The starting design was a 91-residue minibinder against a bacterial DUF4258 domain-containing protein.

Target sequence: MTDRPIRLTLHALTKLSVLRDHGFALERSLVEQTVRLPERVLAGHGGRWVAQGPLDDERVLRVVYEETIDEIVVVTFYPGKRSRYE

Starting binder: QSFRSYLRMARPLVKAMELMYGVELSDEKVERYVKRIAIKLRRVYKKKVEEEGESRLDVFLFIIEILSGELEEEPSPEEAVEAFAEALDKQ

Folding the sequences together gives this model.
Amino acid sequence: MTDRPIRLTLHALTKLSVLRDHGFALERSLVEQTVRLPERVLAGHGGRWVAQGPLDDERVLRVVYEETIDEIVVVTFYPGKRSRYE
Amino acid sequence: QSFRSYLRMARPLVKAMELMYGVELSDEKVERYVKRIAIKLRRVYKKKVEEEGESRLDVFLFIIEILSGELEEEPSPEEAVEAFAEALDKQ
């Protein structure tokens, strides 16, 4: 069960700001929701996981995270074209 | 779009690479990388937005997508910048 606290790295927090500055407002809560209730979870590079969930009609949100016993750490995330990841 | 606007776009992308690796690049490296990335971003935007009619937001999100892929694969911020620059060249 994934009720562990979710922490975003400084890199991930900065990416939220960068996206907002360029006209794509993506809330931290959607990043967290994607980790907790993903449509898919895939193995990532280096023992990381990729949680994938809906973003809009054309895109999914992909969230790269690591797990420990105590927490989930979001390393990074990015929107991606849905067709590329189906 | 002026070149200065591409410098403003590139700087946070290079800074994001520092943050991913937890390493501070020298000011000289940062300036060099920002210029290189800005030149390539301008070319990509000219092609995709001006010539092919893609929206600026869609192109930006595509840039973020390829940046994210290169950061996961490389062992250092210098190598991540190089890989990102090469990926932009292929667009």
């Amino acid at each position: 069960m994934t009720d562990r606290p979710i922490r975003l790295t400084l890199h991930a927090l900065t990416k939220l700001s960068v996206l907002r500055d360029h006209g794509f407002a993506l809330e931290r809560s959607l990043v967290e929701q994607t980790v907790r209730l993903p449509e898919r979870v895939l193995a990532g590079h280096g023992g990381r996981w990729v949680a994938q969930g809906p973003l809009d009609d054309e895109r999914v949100l992909r969230v790269v995270y690591e797990e420990t016993i105590d927490e989930i750490v979001v390393v990074t995330f990015y929107p991606g074209k849905r067709s590329r990841y189906e | 779009q002026s070149f200065r606007s591409y410098l403003r776009m590139a700087r946070p992308l290079v800074k994001a690479m520092e943050l991913m690796y937890g390493v501070e690049l020298s000011d000289e490296k940062v300036e060099r990388y920002v210029k290189r990335i800005a030149i390539k971003l301008r070319r990509v935007y000219k092609k995709k937005v001006e010539e092919e009619g893609e929206s600026r937001l869609d192109v930006f999100l595509f840039i973020i997508e390829i940046l994210s892929g290169e950061l996961e694969e490389e062992p250092s911020p210098e190598e991540a910048v190089e890989a990102f620059a090469e990926a932009l060249d292929k667009q």

All structures and changes in binding described here were computed, and none was measured.

The binder engaged the target through helices 1 and 3. On helix 1, A16, L19 and M20 gathered around target H11. On helix 3, L57, F60 and L61 covered a largely hydrophobic patch formed by target V18, L19, H22 and F24, while binder D58 and E65 formed salt bridges with target R59 and R84, respectively. Each variant was built on and compared with the reference, the best design so far.

## Variant 1: position 72

The edit was E to Q at position 72 in helix 3, where glutamate rested against target V64. It was predicted to be helpful and entered the reference. Glutamine kept the same contact, so the benefit may have come from removing a charge beside a nonpolar side chain.

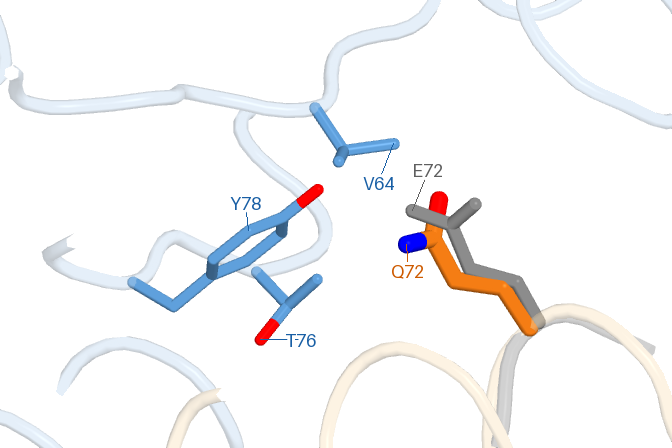
E to Q at position 72, with the old side chain in gray, the new in orange, and target V64, T76 and Y78 in blue. The close-ups each come from a single predicted structure, whose polar contacts are dashed; only those that persist from model to model count as bonds in the text.

## Variant 2: position 60

F to I at position 60 replaced a ring lying against target V18, L19 and H22. The variant was predicted to bind far worse. It could not be placed reliably on the target; perhaps the shorter, branched isoleucine could not cover the patch.

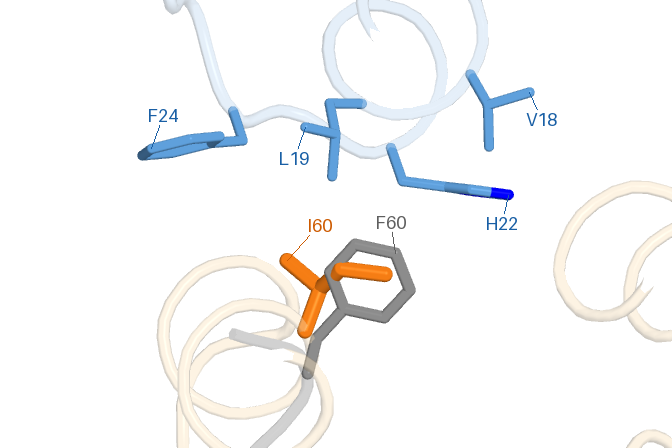
F to I at position 60, beside target V18, L19, H22 and F24.

## Variant 3: positions 16 and 73

A to L at position 16 was combined with E to V at position 73. Binder A16 had a backbone hydrogen bond to target H11, and E73, on helix 3, grazed target H45. The pair was predicted to be very damaging. No dependable structure emerged, and neither edit could be blamed separately.

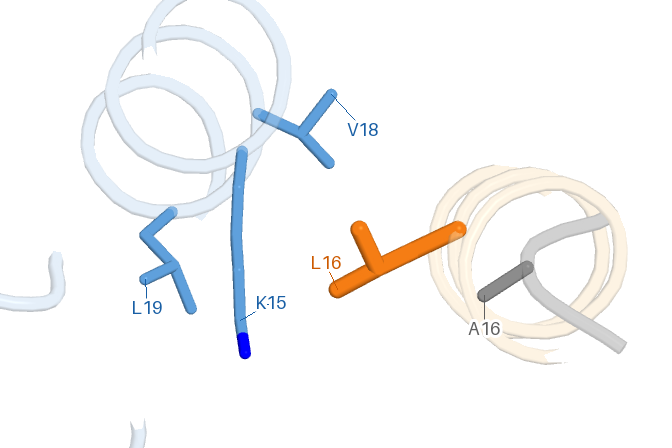
A to L at position 16 near target K15, V18 and L19, with the old binder overlaid on the new pose.

## Variant 4: position 58

D to Q at position 58 neutralized a side chain that paired with target R59 but also lay near the negatively charged target E58. The result was far inferior by the score. Its binding mode was uncertain, but the salt bridge probably mattered more than any relief from repulsion.

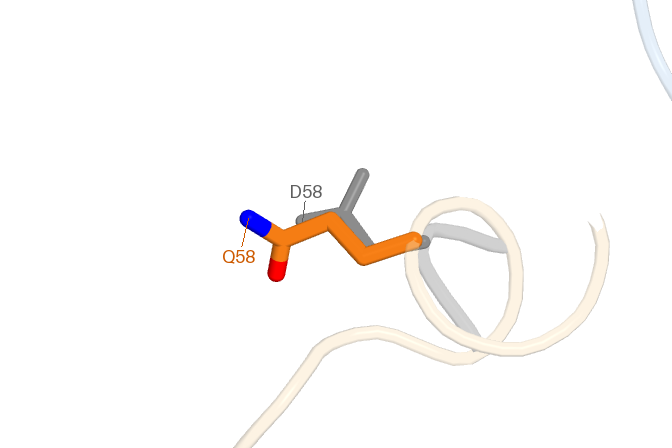
D to Q at position 58, with the old binder overlaid on the new pose.

## Variant 5: position 68

S to D at position 68 altered a helix 3 residue that hydrogen-bonded to target K15 and touched target Y78. This was predicted to be harmful. Aspartate formed a salt bridge with target K15 and hydrogen bonds to target H11, T76 and Y78, but the binder shifted. Its A16 lost the bond to target H11, and its L19 left target L10 and H11. The local gains apparently did not repay the disturbance to helix 1.

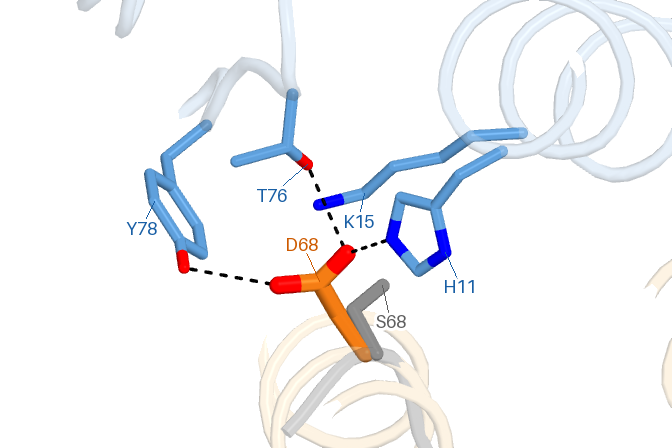
S to D at position 68 among target H11, K15, T76 and Y78, with the old binder overlaid on the new pose.

## Variant 6: position 62

F to D at position 62 replaced a helix 3 ring that only brushed target R84. Predicted to bind far better, this variant became the reference. Aspartate made salt bridges with target R59 and K81. Backbone hydrogen bonds also appeared between binder D58 and target R59, and between binder E65 and target K81. A small acid probably suited these basic surroundings better than an underused ring.

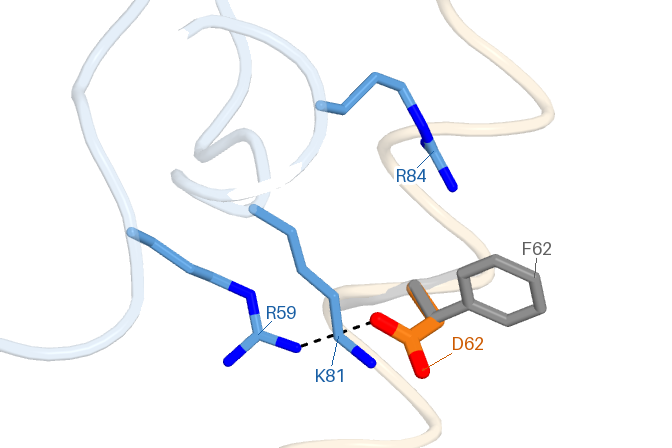
F to D at position 62, with target R59, K81 and R84.

## Variant 7: positions 16 and 69

A to L at position 16 returned, now with G to E at position 69. The alanine had its backbone bond to target H11, while the glycine, in helix 3, had no lasting partner. The combination was predicted to be advantageous, and both edits were carried forward.

Leucine kept the bond and nestled against target H11, T14 and K15, while glutamate hydrogen-bonded to target Y85. Binder I64 moved its contact from target K15 to L19. Either edit could have supplied the gain. The result also cast suspicion on the valine in variant 3, although the reference had since changed.

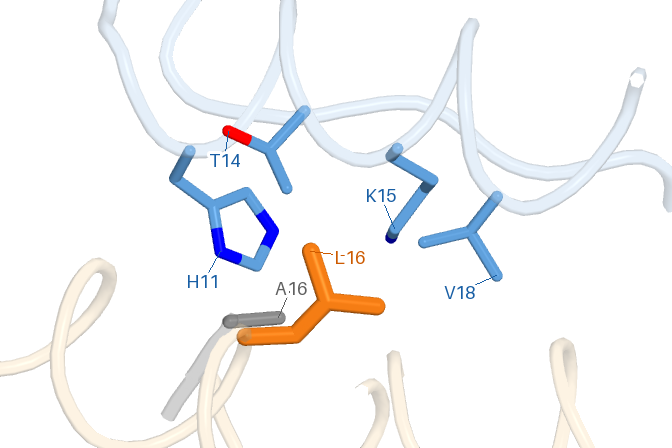
A to L at position 16, with target H11, T14, K15 and V18.

## Variant 8: positions 60 and 65

F to M at position 60 accompanied E to H at position 65. The ring had touched target V18 and H22, and the glutamate had bonded to target R84, Y85 and the K81 backbone. Together the edits were predicted to be severely harmful. The modelled complex was too uncertain to read, and losing the ring, the charge or both could have been responsible.

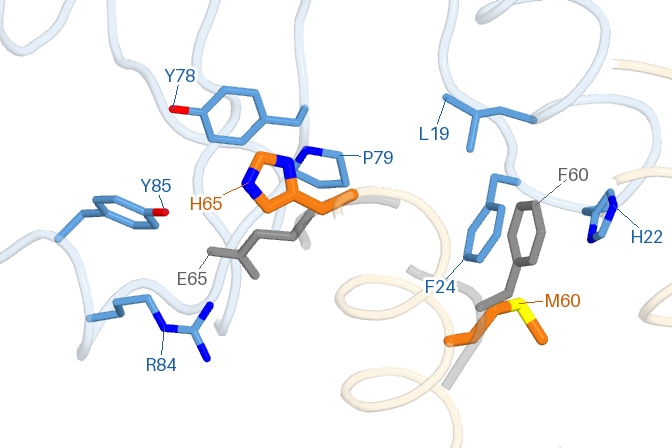
F to M at position 60 and E to H at position 65, with target L19, H22, F24, Y78, R84 and Y85.

## Variant 9: position 72

Q to F at position 72 replaced a residue in faint contact with target H45, V64, T76 and Y78. Predicted binding was far worse. No trustworthy placement was found, possibly because the site could not accommodate a rigid ring.

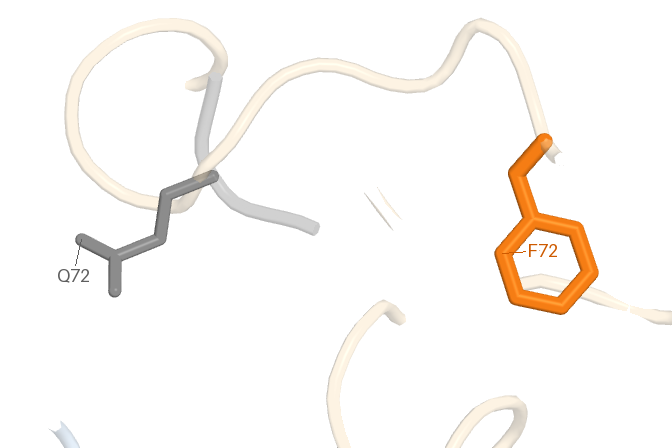
Q to F at position 72, with the old binder overlaid on the new pose.

## Variant 10: position 9

M to E at position 9 changed a helix 1 residue that skimmed target H22. The edit was predicted to be harmless but offered no advantage, and was not kept. Glutamate met that histidine more fully, suggesting that this contact counted for little.

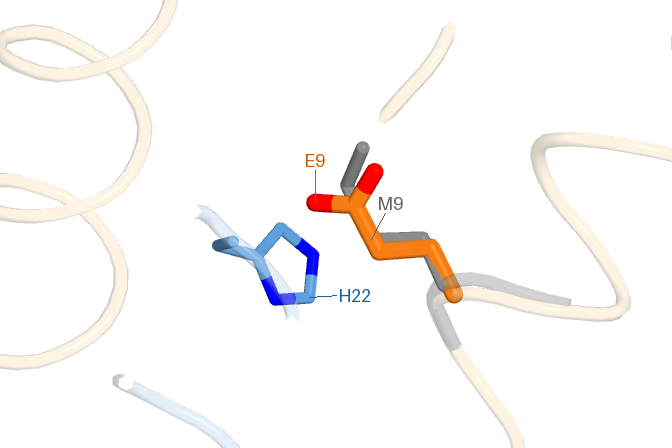
M to E at position 9, beside target H22.

## Variant 11: position 19

L to F at position 19 enlarged a side chain resting on target L10, H11 and T14. The variant was about level by the score, and the reference stood. Phenylalanine touched the same residues, so leucine probably already supplied enough surface.

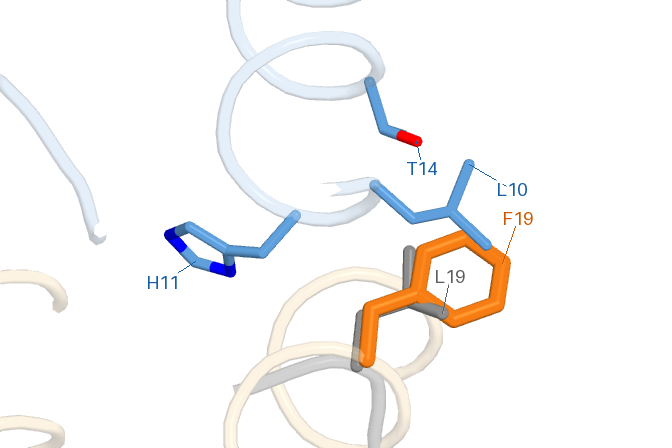
L to F at position 19, with target L10, H11 and T14.

## Variant 12: positions 16 and 62

L to H at position 16 came with D to W at position 62. Leucine had lain against target H11, T14 and K15, and aspartate had bridged target R59 and K81. By the score, this variant was far inferior. Histidine lost touch with target K15, tryptophan found no stable partner, and the backbone bonds gained in variant 6 disappeared. That earlier variant made the lost aspartate the likelier cause, though histidine may have contributed.

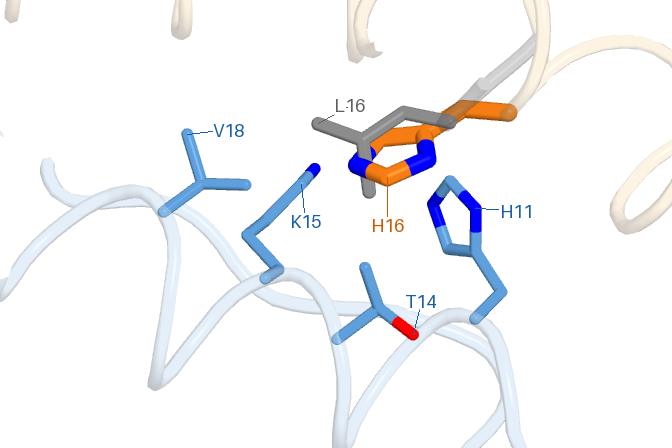
L to H at position 16, with target H11, T14, K15 and V18.

## Variant 13: position 65

E to D at position 65 shortened the acid that bonded to target K81, R84 and Y85. It was predicted to be tolerated, without a gain, and was not adopted. Aspartate held target R84 and Y85 but let go of Y78, G80 and K81. Binder E69 may have compensated by newly bonding to target R62 and Y78.

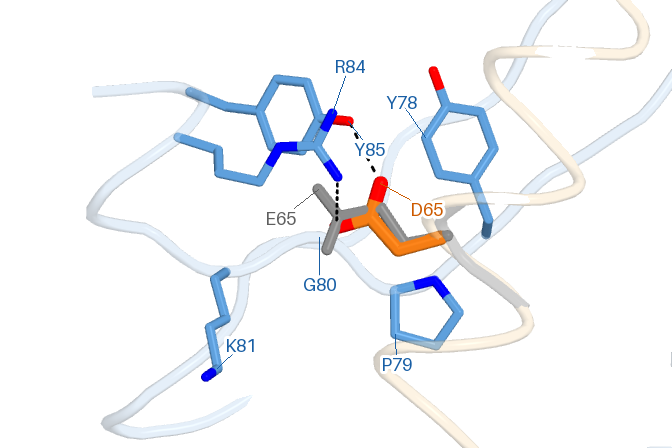
E to D at position 65, with target Y78, P79, G80, K81, R84 and Y85.

## Variant 14: positions 57 and 71

L to V at position 57 and L to M at position 71 both lay in helix 3. The first leucine had leaned on target F24, and the second had just reached target H11. Predicted binding hardly changed, and the reference remained. Valine contacted target G23 and F24, and methionine settled against target H11, so the pair seemed to exchange comparable packing.

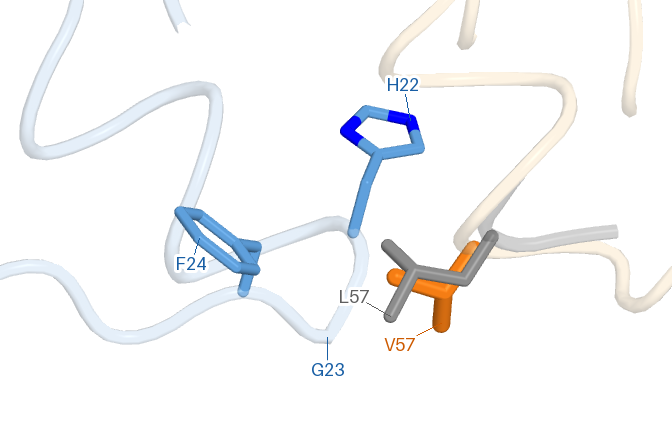
L to V at position 57, with target H22, G23 and F24.

## Variant 15: position 3

F to L at position 3 changed a helix 1 residue with no consistent hold on the target. It was predicted to be neutral and was left out. Leucine likewise made no lasting contact, which probably explained the indifference.

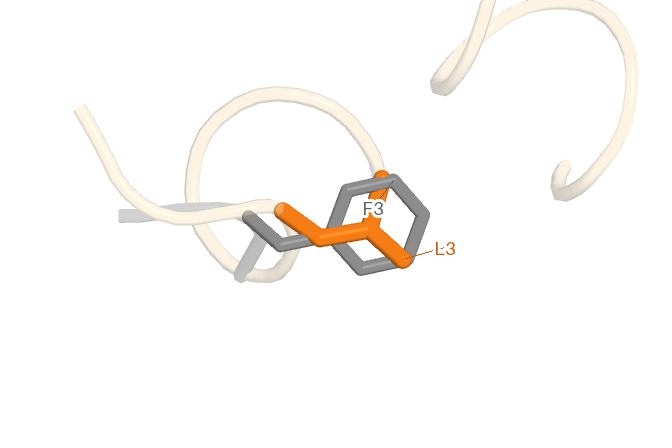
F to L at position 3 of the binder.

## Variant 16: position 64

I to M at position 64 replaced a helix 3 residue touching target L19. The variant was predicted to bind about as well as the reference and did not displace it. Methionine turned to target K15, while binder F60 traded target V18 for L19, changes that may have cancelled out.

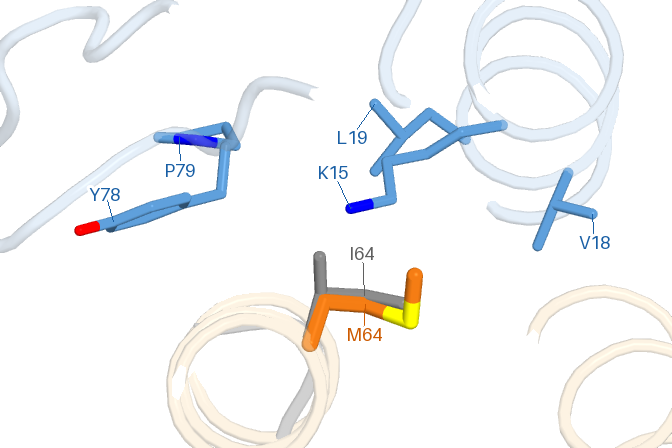
I to M at position 64, with target K15, V18, L19, Y78 and P79.

## What the predictions favored

The best design was variant 7, predicted to bind far better than the start. It carried A to L at position 16, F to D at position 62, G to E at position 69 and E to Q at position 72, and its interface was modelled with confidence.

Final binder: QSFRSYLRMARPLVKLMELMYGVELSDEKVERYVKRIAIKLRRVYKKKVEEEGESRLDVFLDIIEILSEELQEEPSPEEAVEAFAEALDKQ

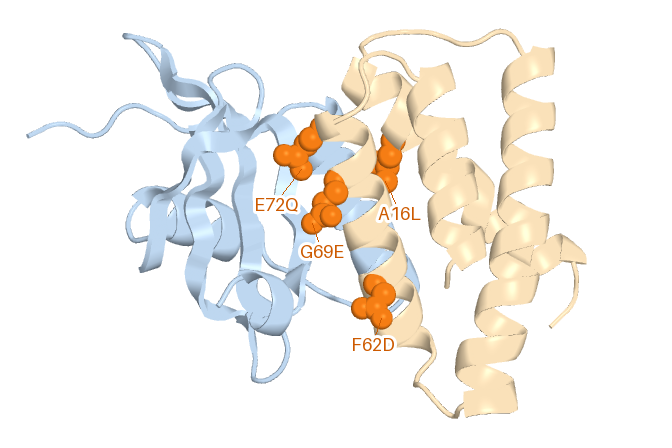
The final complex, with the target in pale blue, the binder in pale orange, and side chains that differ from the start as orange spheres.

The predictions favored acids at binder positions 58, 62 and 65, facing target R59, K81 and R84, with either aspartate or glutamate serving at 65. They also favored phenylalanine at binder position 60, flanked by nonpolar residues at 57, 61 and 64, over the target's hydrophobic patch. Nonpolar side chains at binder positions 16, 19 and 20 surrounded target H11, although binder L16 was shown to help only together with E69. Serine was preferred to aspartate at position 68, and glutamine to glutamate or phenylalanine at 72.

The edits to avoid, by these predictions, were those that removed the paired acids or the ring at 60, put a ring at 72, or gained local bonds while pulling helix 1 out of place.